How do you grip a surface that is greasy and charged at once? The site in question spreads across helices and loops, with aromatic and aliphatic side chains lying among carboxylates and arginines. A binder has to cover the nonpolar parts without leaving a charge buried and unpaired. Our target is an addiction module antidote protein from Pseudomonadota, and our binder is a nanobody. Every structure here is computed, and every statement about binding rests on a prediction for the interface, with nothing measured.

Here is the target: MTITKKINVSELPEFDAAEYLNSEEEVAAYLTAVLEENDPALLAAALGDIARSRGMSQIAKDSGITREALYKALRPGSEPRFDTISRVCTALGIRLVAQPMH

And here is the starting nanobody: QVQLVESGGGLVQAGGSLRLSCAASGRTSSIYTTGWFRQAPGKERESVAAILLIIGLPHYADSVKGRFTISRDNSKNTVYLQMNSLKPEDTAVYYCAAKDYRKESPGGQYHYWGQGTQVTVSS

Predicted complex (target, then binder):
């Protein structure tokens, strides 16, 4: 069964490049670059893109965060709690580590 | 507040090449992903390629993989689509689009869209 529906150009389902991070290593490299920008809004957006590409329901299950709470935490302009960031990263197979600034 | 302008479209024979450019202007500092889409007459718009601007990581639709290359020049706020080995089925209006991390994207949608540039591939 094929569903046909007129969709306005600005509302079309979109190709999300984060879906194409093919390995945990690529995800980690991207998040590292994002974190180096020191911009919580960018971090929230990047995590949101990756979580949507992997499936919000699955990330919610693996992180122990409700899907609704996950959407809210990763919205533009959000400043998610570190606990939320840590749980999402763990669900993505990513461990956060500290390195000194030199 | 961000404008995207495509250029480089035109008429080309099958087997030929074209390079499209997408120049961004305005408040571009929050643009983090740029993609190319195309829409042929009577068809739905489809994604072609995208690039994560911070690390330059590209991705391609299967139908163009190996023939098209997306790249960026962050110093010029410009993203390119090099299209090689063009086929008549590549004929479409090509659009660039960008995501702004300060705006909501609940379905993964892109926030800014160019006007489109026509690419016509004759046999």
């Amino acid at each position: 069964m094929t569903i046909t529906k007129k969709i306005n150009v600005s509302e079309l389902p979109e190709f999300d490049a984060a879906e194409y991070l093919n390995s945990e290593e690529e995800v980690a490299a991207y998040l590292t670059a994002v974190l180096e920008e020191n911009d919580p809004a960018l971090l929230a957006a990047a995590l949101g893109d990756i979580a949507r590409s992997r499936g919000m329901s699955q990330i919610a299950k693996d992180s122990g965060i409700t899907r609704e709470a996950l959407y809210k935490a990763l919205r533009p302009g959000s400043e998610p709690r570190f606990d939320t960031i840590s749980r999402v990263c763990t669900a993505l197979g990513i461990r956060l580590v500290a390195q000194p600034m030199h | 507040q961000v404008q995207l302008v495509e250029s480089g479209g035109g008429l080309v024979q099958a087997g030929g090449s074209l390079r499209l450019s997408c120049a961004a202007s305005g408040r571009t500092s929050s643009i983090y992903t740029t993609g190319w889409f195309r829409q042929a007459p009577g068809k739905e718009r489809e994604s072609v390629a995208a690039i994560l601007l911070i690390i330059g990581l590209p991705h391609y639709a299967d139908s163009v993989k190996g023939r098209f290359t997306i790249s960026r020049d962050n110093s010029k706020n410009t993203v390119y689509l090099q299209m090689n080995s063009l086929k008549p089925e590549d004929t479409a209006v090509y659009y660039c689009a960008a995501k702004d991390y300060r705006k909501e994207s609940p379905g993964g949608q892109y926030h800014y869209w160019g006007q489109g540039t026509q690419v016509t591939v004759s046999s």

We number the nanobody straight along its chain, without an antibody numbering scheme. At the outset, its CDR2 lies against target Phe15, Tyr20 and Tyr30, its CDR1 reaches Leu42 and Asp49, and its CDR3 meets Asp39 and Arg75. Each step mutates the running best and is judged against it.

If Y32E is made, the binder is predicted to bind worse. Binder Tyr32, in CDR1, rests on target Leu42 and Ala45 and hydrogen-bonds to Asp49. Glutamate gives up those contacts and puts a negative charge beside Asp49, which also loses its salt bridge to binder Lys99. Lost packing and repulsion probably both contribute, and we keep the tyrosine.

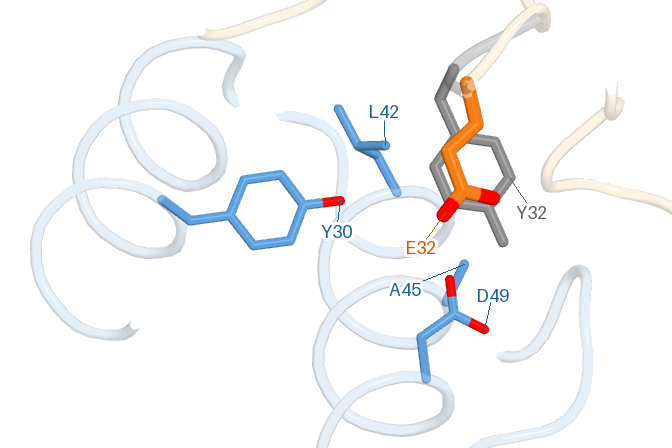
Y32E near target Leu42, Ala45 and Asp49, with the old side chain gray, the new one orange and target residues blue. Only one of the repeated predictions is pictured each time, with dashes for its possible hydrogen bonds; the text follows the consensus of the predictions, so the two can differ.

The predicted verdict on A50P/I54V is improved binding. Both mutations are in CDR2. Proline at 50 touches target Tyr20 where alanine touched Phe15, and the shorter valine at 54 keeps target Ala33 while trading Leu42 for Val34. The whole binder shifts, bringing its Thr33 and Leu52 onto Phe15 and its Arg45 onto Pro13. The new seating may explain the gain, though we cannot credit either mutation alone. Both go forward.

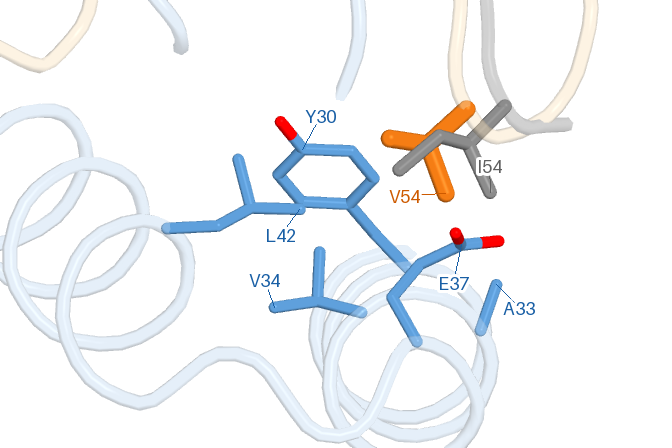
I54V with target Ala33, Val34 and Leu42.

Following T33S, modelled binding is enhanced. This CDR1 residue lies against target Phe15 with or without its methyl group, and binder Tyr110 picks up a contact with target Pro13. Perhaps the smaller side chain fits more easily, but the contacts say little about why. Ser33 joins the running best.

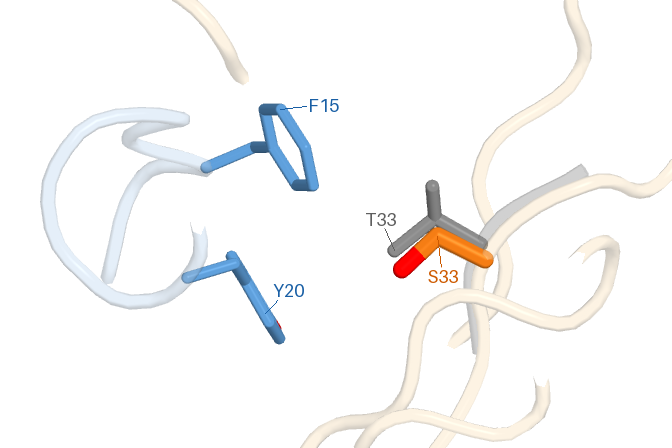
T33S with target Phe15 and Tyr20.

For L57R/S105P, the computed result is a gain over the running best. In CDR2, Leu57 simply leans on target Tyr20. Arginine keeps that contact, hydrogen-bonds to the Tyr20 backbone and forms a salt bridge with Glu26, using both its long stem and its charged tip.

In CDR3, Ser105 grazes target Arg52 and the proline grazes Pro76, but the surrounding loop gains polar contacts. Binder Tyr101 bonds to the backbone of target Gly77, Arg102 pairs with Asp39, and the Pro106 backbone bonds to Arg52. Proline may be setting the loop's shape. Although the Lys99 bridge to target Asp49 and the Tyr110 contact with Pro13 disappear, the pair is carried forward.

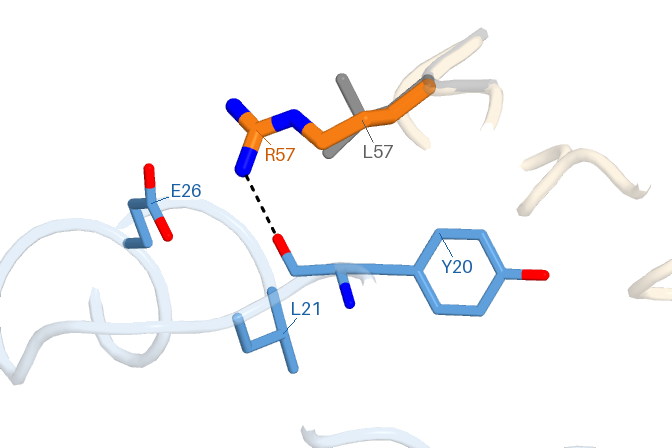
L57R with target Tyr20, Leu21 and Glu26.

With Y32D/E104P introduced, predicted affinity falls sharply. Aspartate at 32, like glutamate earlier, replaces a hydrogen bond to target Asp49 with a like charge. In CDR3, Glu104 pairs with target Arg75 and rests on Pro76, whereas proline cannot make the salt bridge and only brushes Pro76. Either change could hurt, and the return of the binder's Lys99 bridge does not rescue them. We keep neither.

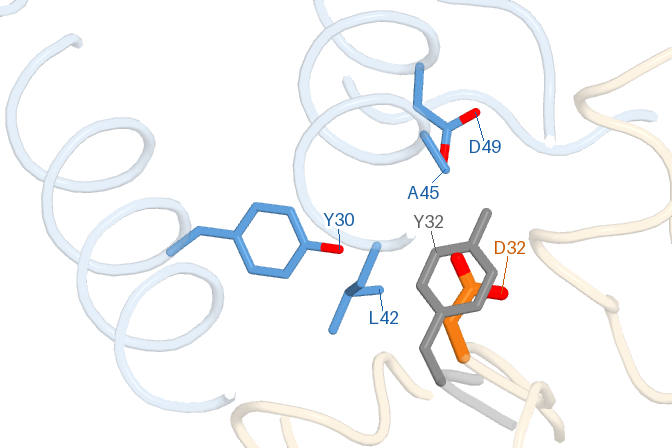
Y32D with target Leu42, Ala45 and Asp49.

After S33R/V54E, the binder is expected to hold on far more loosely than the running best does. Binder Ser33 sits against target Phe15, and Val54 against Ala33 and Val34, so both mutations push longer, charged side chains toward nonpolar surface. That is a plausible cause, but the variant has no reliable pose in which to check it. Both are dropped.

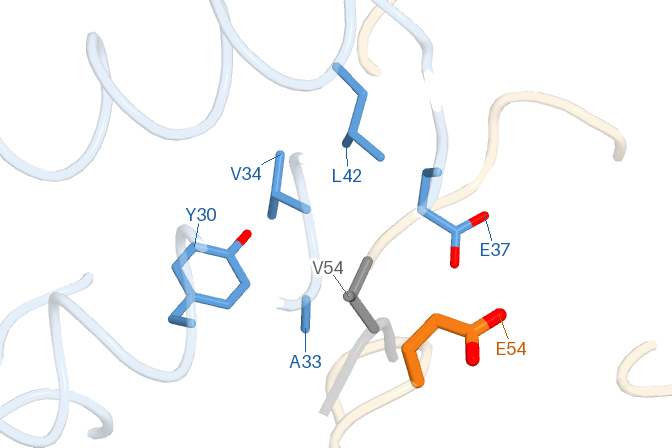
V54E, laid onto the earlier design's pose, with target Ala33, Val34 and Glu37.

Make G108D/Y110P, and the binder is predicted to bind much worse. Gly108 in CDR3 forms a backbone hydrogen bond with target Phe15. Aspartate preserves it and adds a salt bridge to Arg52, but also sits near Glu14 and Asp49. Meanwhile binder Tyr110 covers both Glu14 and Phe15, and proline reaches only Phe15. One new ion pair seems a poor trade for two like-charged neighbors and a lost ring, and the running best stands.

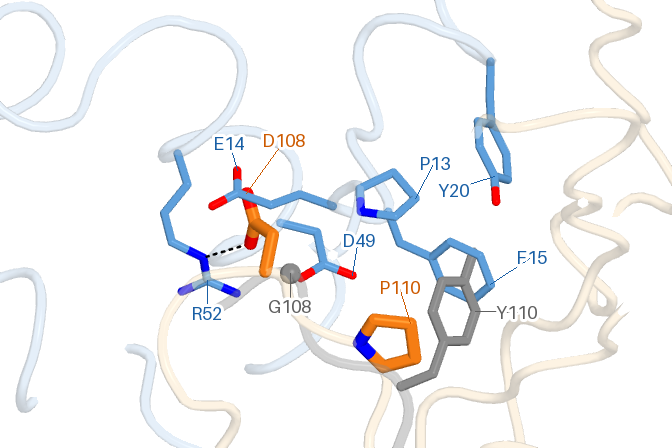
G108D/Y110P with target Glu14, Phe15, Asp49 and Arg52.

The computed verdict on S33Y/Y101N is greatly reduced binding. Binder Tyr101 lies across target Ala41, Leu42 and Ala45 and hydrogen-bonds to Asp39, a span that asparagine is probably too short to cover. At 33, a bulky ring may crowd target Phe15. No dependable pose emerges, so these remain inferences, and we discard the pair.

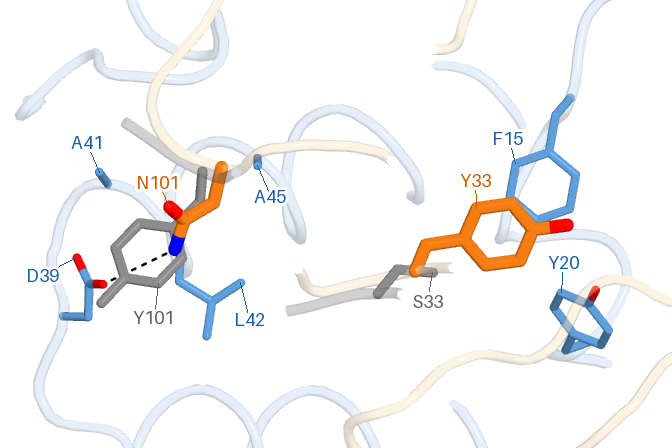
S33Y/Y101N with target Phe15, Asp39, Ala41, Leu42 and Ala45.

Following R57N, predicted binding drops steeply. This mutation comes alone, which makes it informative. Where arginine engages target Tyr20 and Glu26, asparagine holds no lasting contact, and the binder's CDR3 also loses its bonds to target Gly77 and Arg75. Polarity by itself is evidently not enough, and arginine's reach and charge are the likely assets. Arg57 stays.

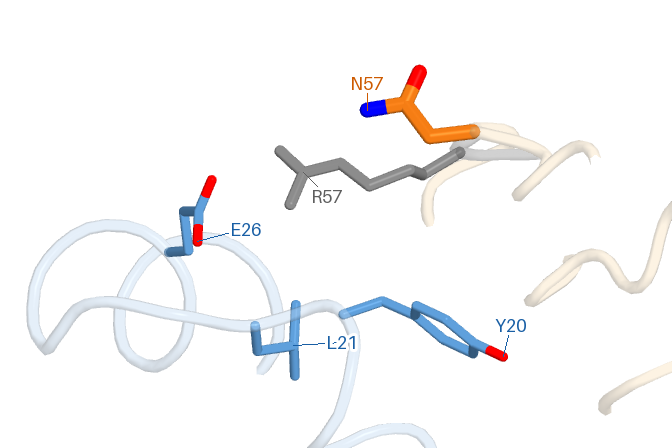
R57N with target Tyr20, Leu21 and Glu26.

For P58L, the modelled result is a heavy loss relative to the running best. Binder Pro58 hardly meets target Tyr20, yet with leucine there the complex has no trustworthy pose. Direct contacts do not explain this. Proline may hold CDR2 in shape between Arg57 and His59, and we retain it.

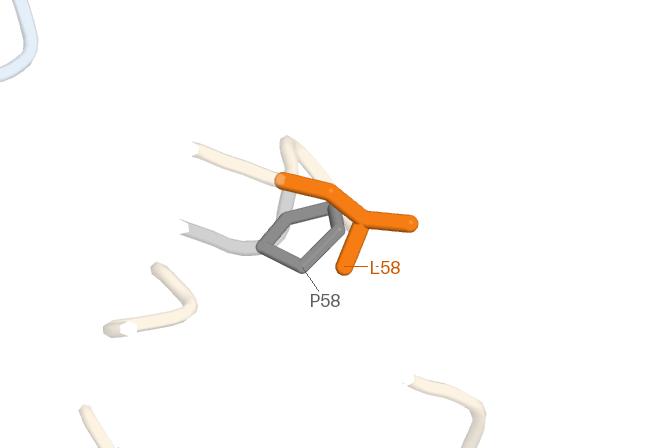
P58L, with no target residue close enough to be drawn.

With I55F/Y101A introduced, computed affinity falls a long way. In CDR2, phenylalanine keeps the contact that Ile55 has with target Tyr30 and adds Leu21 and Ala29. But alanine at 101 retains only Leu42 from the tyrosine's broad footprint, and binder Arg57 comes away from target Tyr20. Losing the tyrosine is the natural suspect, though the phenylalanine may share the blame. Neither goes forward.

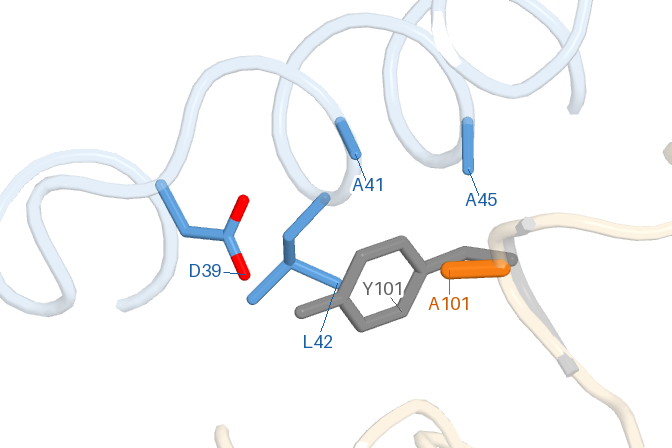
Y101A with target Asp39, Ala41, Leu42 and Ala45.

After V54G/E104I, the predicted grip is far looser than that of the running best. Glycine removes the side chain that meets target Ala33 and Val34, and isoleucine removes the charge that pairs with target Arg75. With no credible pose, we cannot say which matters more. We keep Val54 and Glu104.

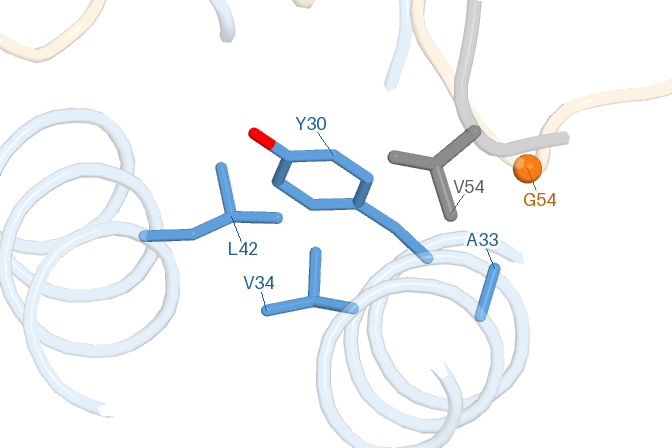
V54G with target Tyr30, Ala33 and Val34.

If H59V is made, the binder should, by prediction, bind much worse. His59 in CDR2 lies against target Glu19 and Tyr20 and hydrogen-bonds to the Glu19 backbone. Valine touches only Tyr20, and nearby binder Arg57 stops packing against that residue. The position appears to need a side chain that can both pack and donate a hydrogen bond, so histidine remains.

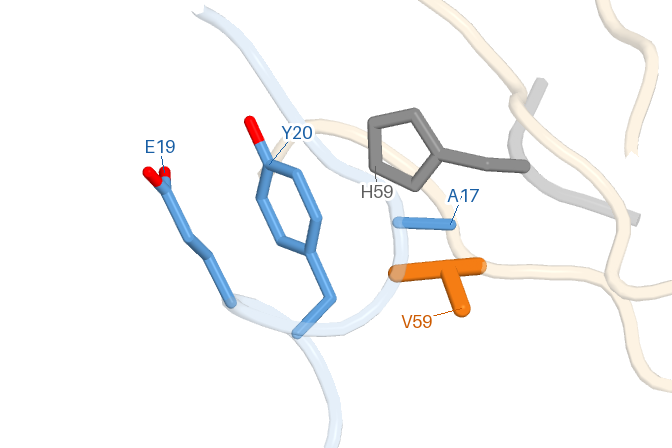
H59V with target Ala17, Glu19 and Tyr20.

The predicted verdict on V54T is essentially unchanged binding. Threonine has nearly the shape of valine, with a hydroxyl in place of one methyl. It keeps target Ala33 and Val34 and also touches Tyr30. This spot seems to accept some polarity in a compact, branched side chain, but with no clear gain, Val54 stays.

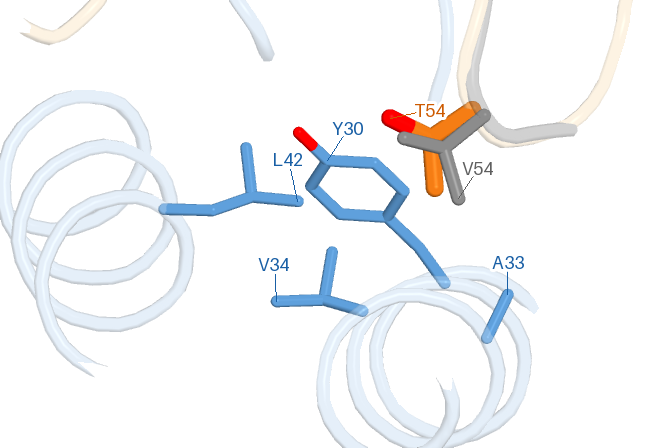
V54T with target Tyr30, Ala33 and Val34.

Following K103L/G108Y, computed binding is reduced. In CDR3, lysine and leucine at 103 both merely skim target Pro76. Tyrosine at 108 keeps the backbone bond to target Phe15, packs against Glu14 and Arg52, and hydrogen-bonds to the Arg52 backbone. Yet binder Tyr101, Glu104 and Pro106 each lose a contact, which suggests that the local gains come at the expense of the rest of the loop. The pair is set aside.

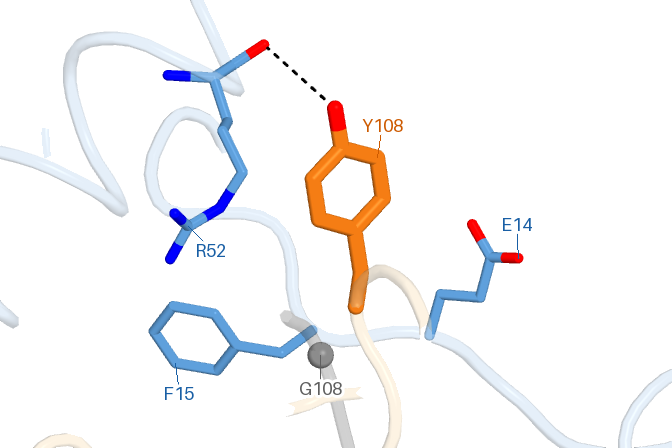
G108Y with target Glu14, Phe15 and Arg52.

For P106M/G108W, the prediction is a large loss against the running best. Binder Pro106 rests on target Pro76 and bonds through its backbone to Arg52, while methionine finds no stable partner. Tryptophan at 108 spreads over target Leu12, Glu14, Phe15 and Asp16 but lacks glycine's backbone bond, and binder His59 loses its bond to Glu19. Extra bulk apparently fails to make up for the lost hydrogen bonds, and we take neither mutation.

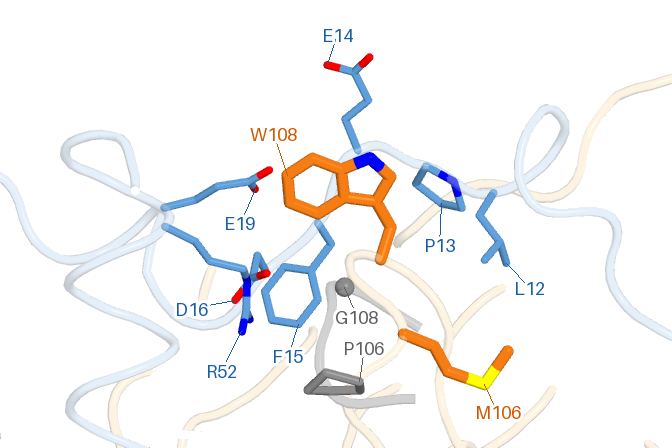
P106M/G108W with target Leu12, Glu14, Phe15, Asp16 and Arg52.

With P50I/P58F introduced, modelled affinity falls markedly. Both CDR2 prolines have only glancing contact with target Tyr20. Isoleucine at 50 reaches target Phe15 and Ala17, while phenylalanine at 58 makes no consistent contact. The binder shifts, and its Ser33 and Leu52 leave Phe15. This again suggests a shaping role for proline, and both prolines stay.

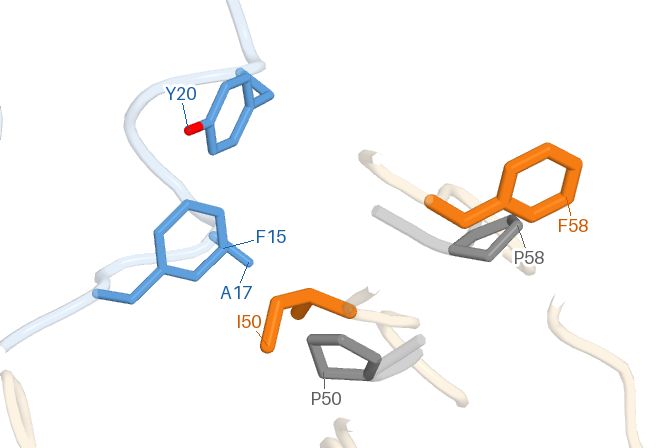
P50I/P58F with target Phe15, Ala17 and Tyr20.

The best design overall is therefore the one carrying T33S/A50P/I54V/L57R/S105P. It is predicted to bind far better than the starting nanobody, and its interface is modelled with confidence.

Here is its sequence: QVQLVESGGGLVQAGGSLRLSCAASGRTSSIYSTGWFRQAPGKERESVAPILLVIGRPHYADSVKGRFTISRDNSKNTVYLQMNSLKPEDTAVYYCAAKDYRKEPPGGQYHYWGQGTQVTVSS

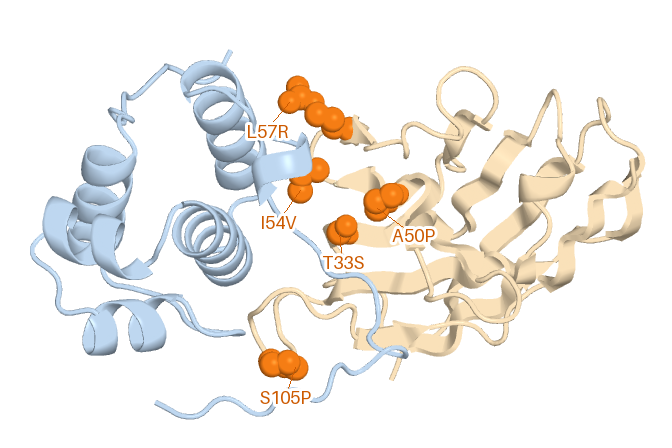
The whole final complex, with the target pale blue, the binder pale orange and the side chains that differ from the start as orange spheres.

So what does this target want? The predictions favor tyrosines at binder positions 32 and 101, whose rings meet target Leu42 while their hydroxyls can bond to Asp49 and Asp39. Around target Phe15, they favor a small serine at 33, with Leu52 and Tyr110 supplying cover and Gly108 a backbone bond, while framework Phe37, Arg45 and Trp113 lie against target Pro13. Position 54 suits a compact, branched residue, valine or threonine, beside target Ala33 and Val34.

Along target Glu19, Tyr20 and Glu26, the predictions favor the long, cationic Arg57 and the hydrogen-bonding His59, each supported by a single mutation. In CDR3, binder Arg102 and Glu104 offer opposite charges to target Asp39 and Arg75. Prolines at 50, 58, 105 and 106 probably help set the binder's shape, though only Pro58 is tested alone.

What the predictions disfavor is an acid at 32 facing target Asp49, a short side chain at 57 or 59, and the replacement of Pro58. On the weaker evidence of paired mutations, they also argue against bulk at 33, glutamate or glycine at 54, a side chain at 108, and giving up Tyr101 or Glu104. A new contact here seems worth having only when the binder's existing hold on the target largely survives it.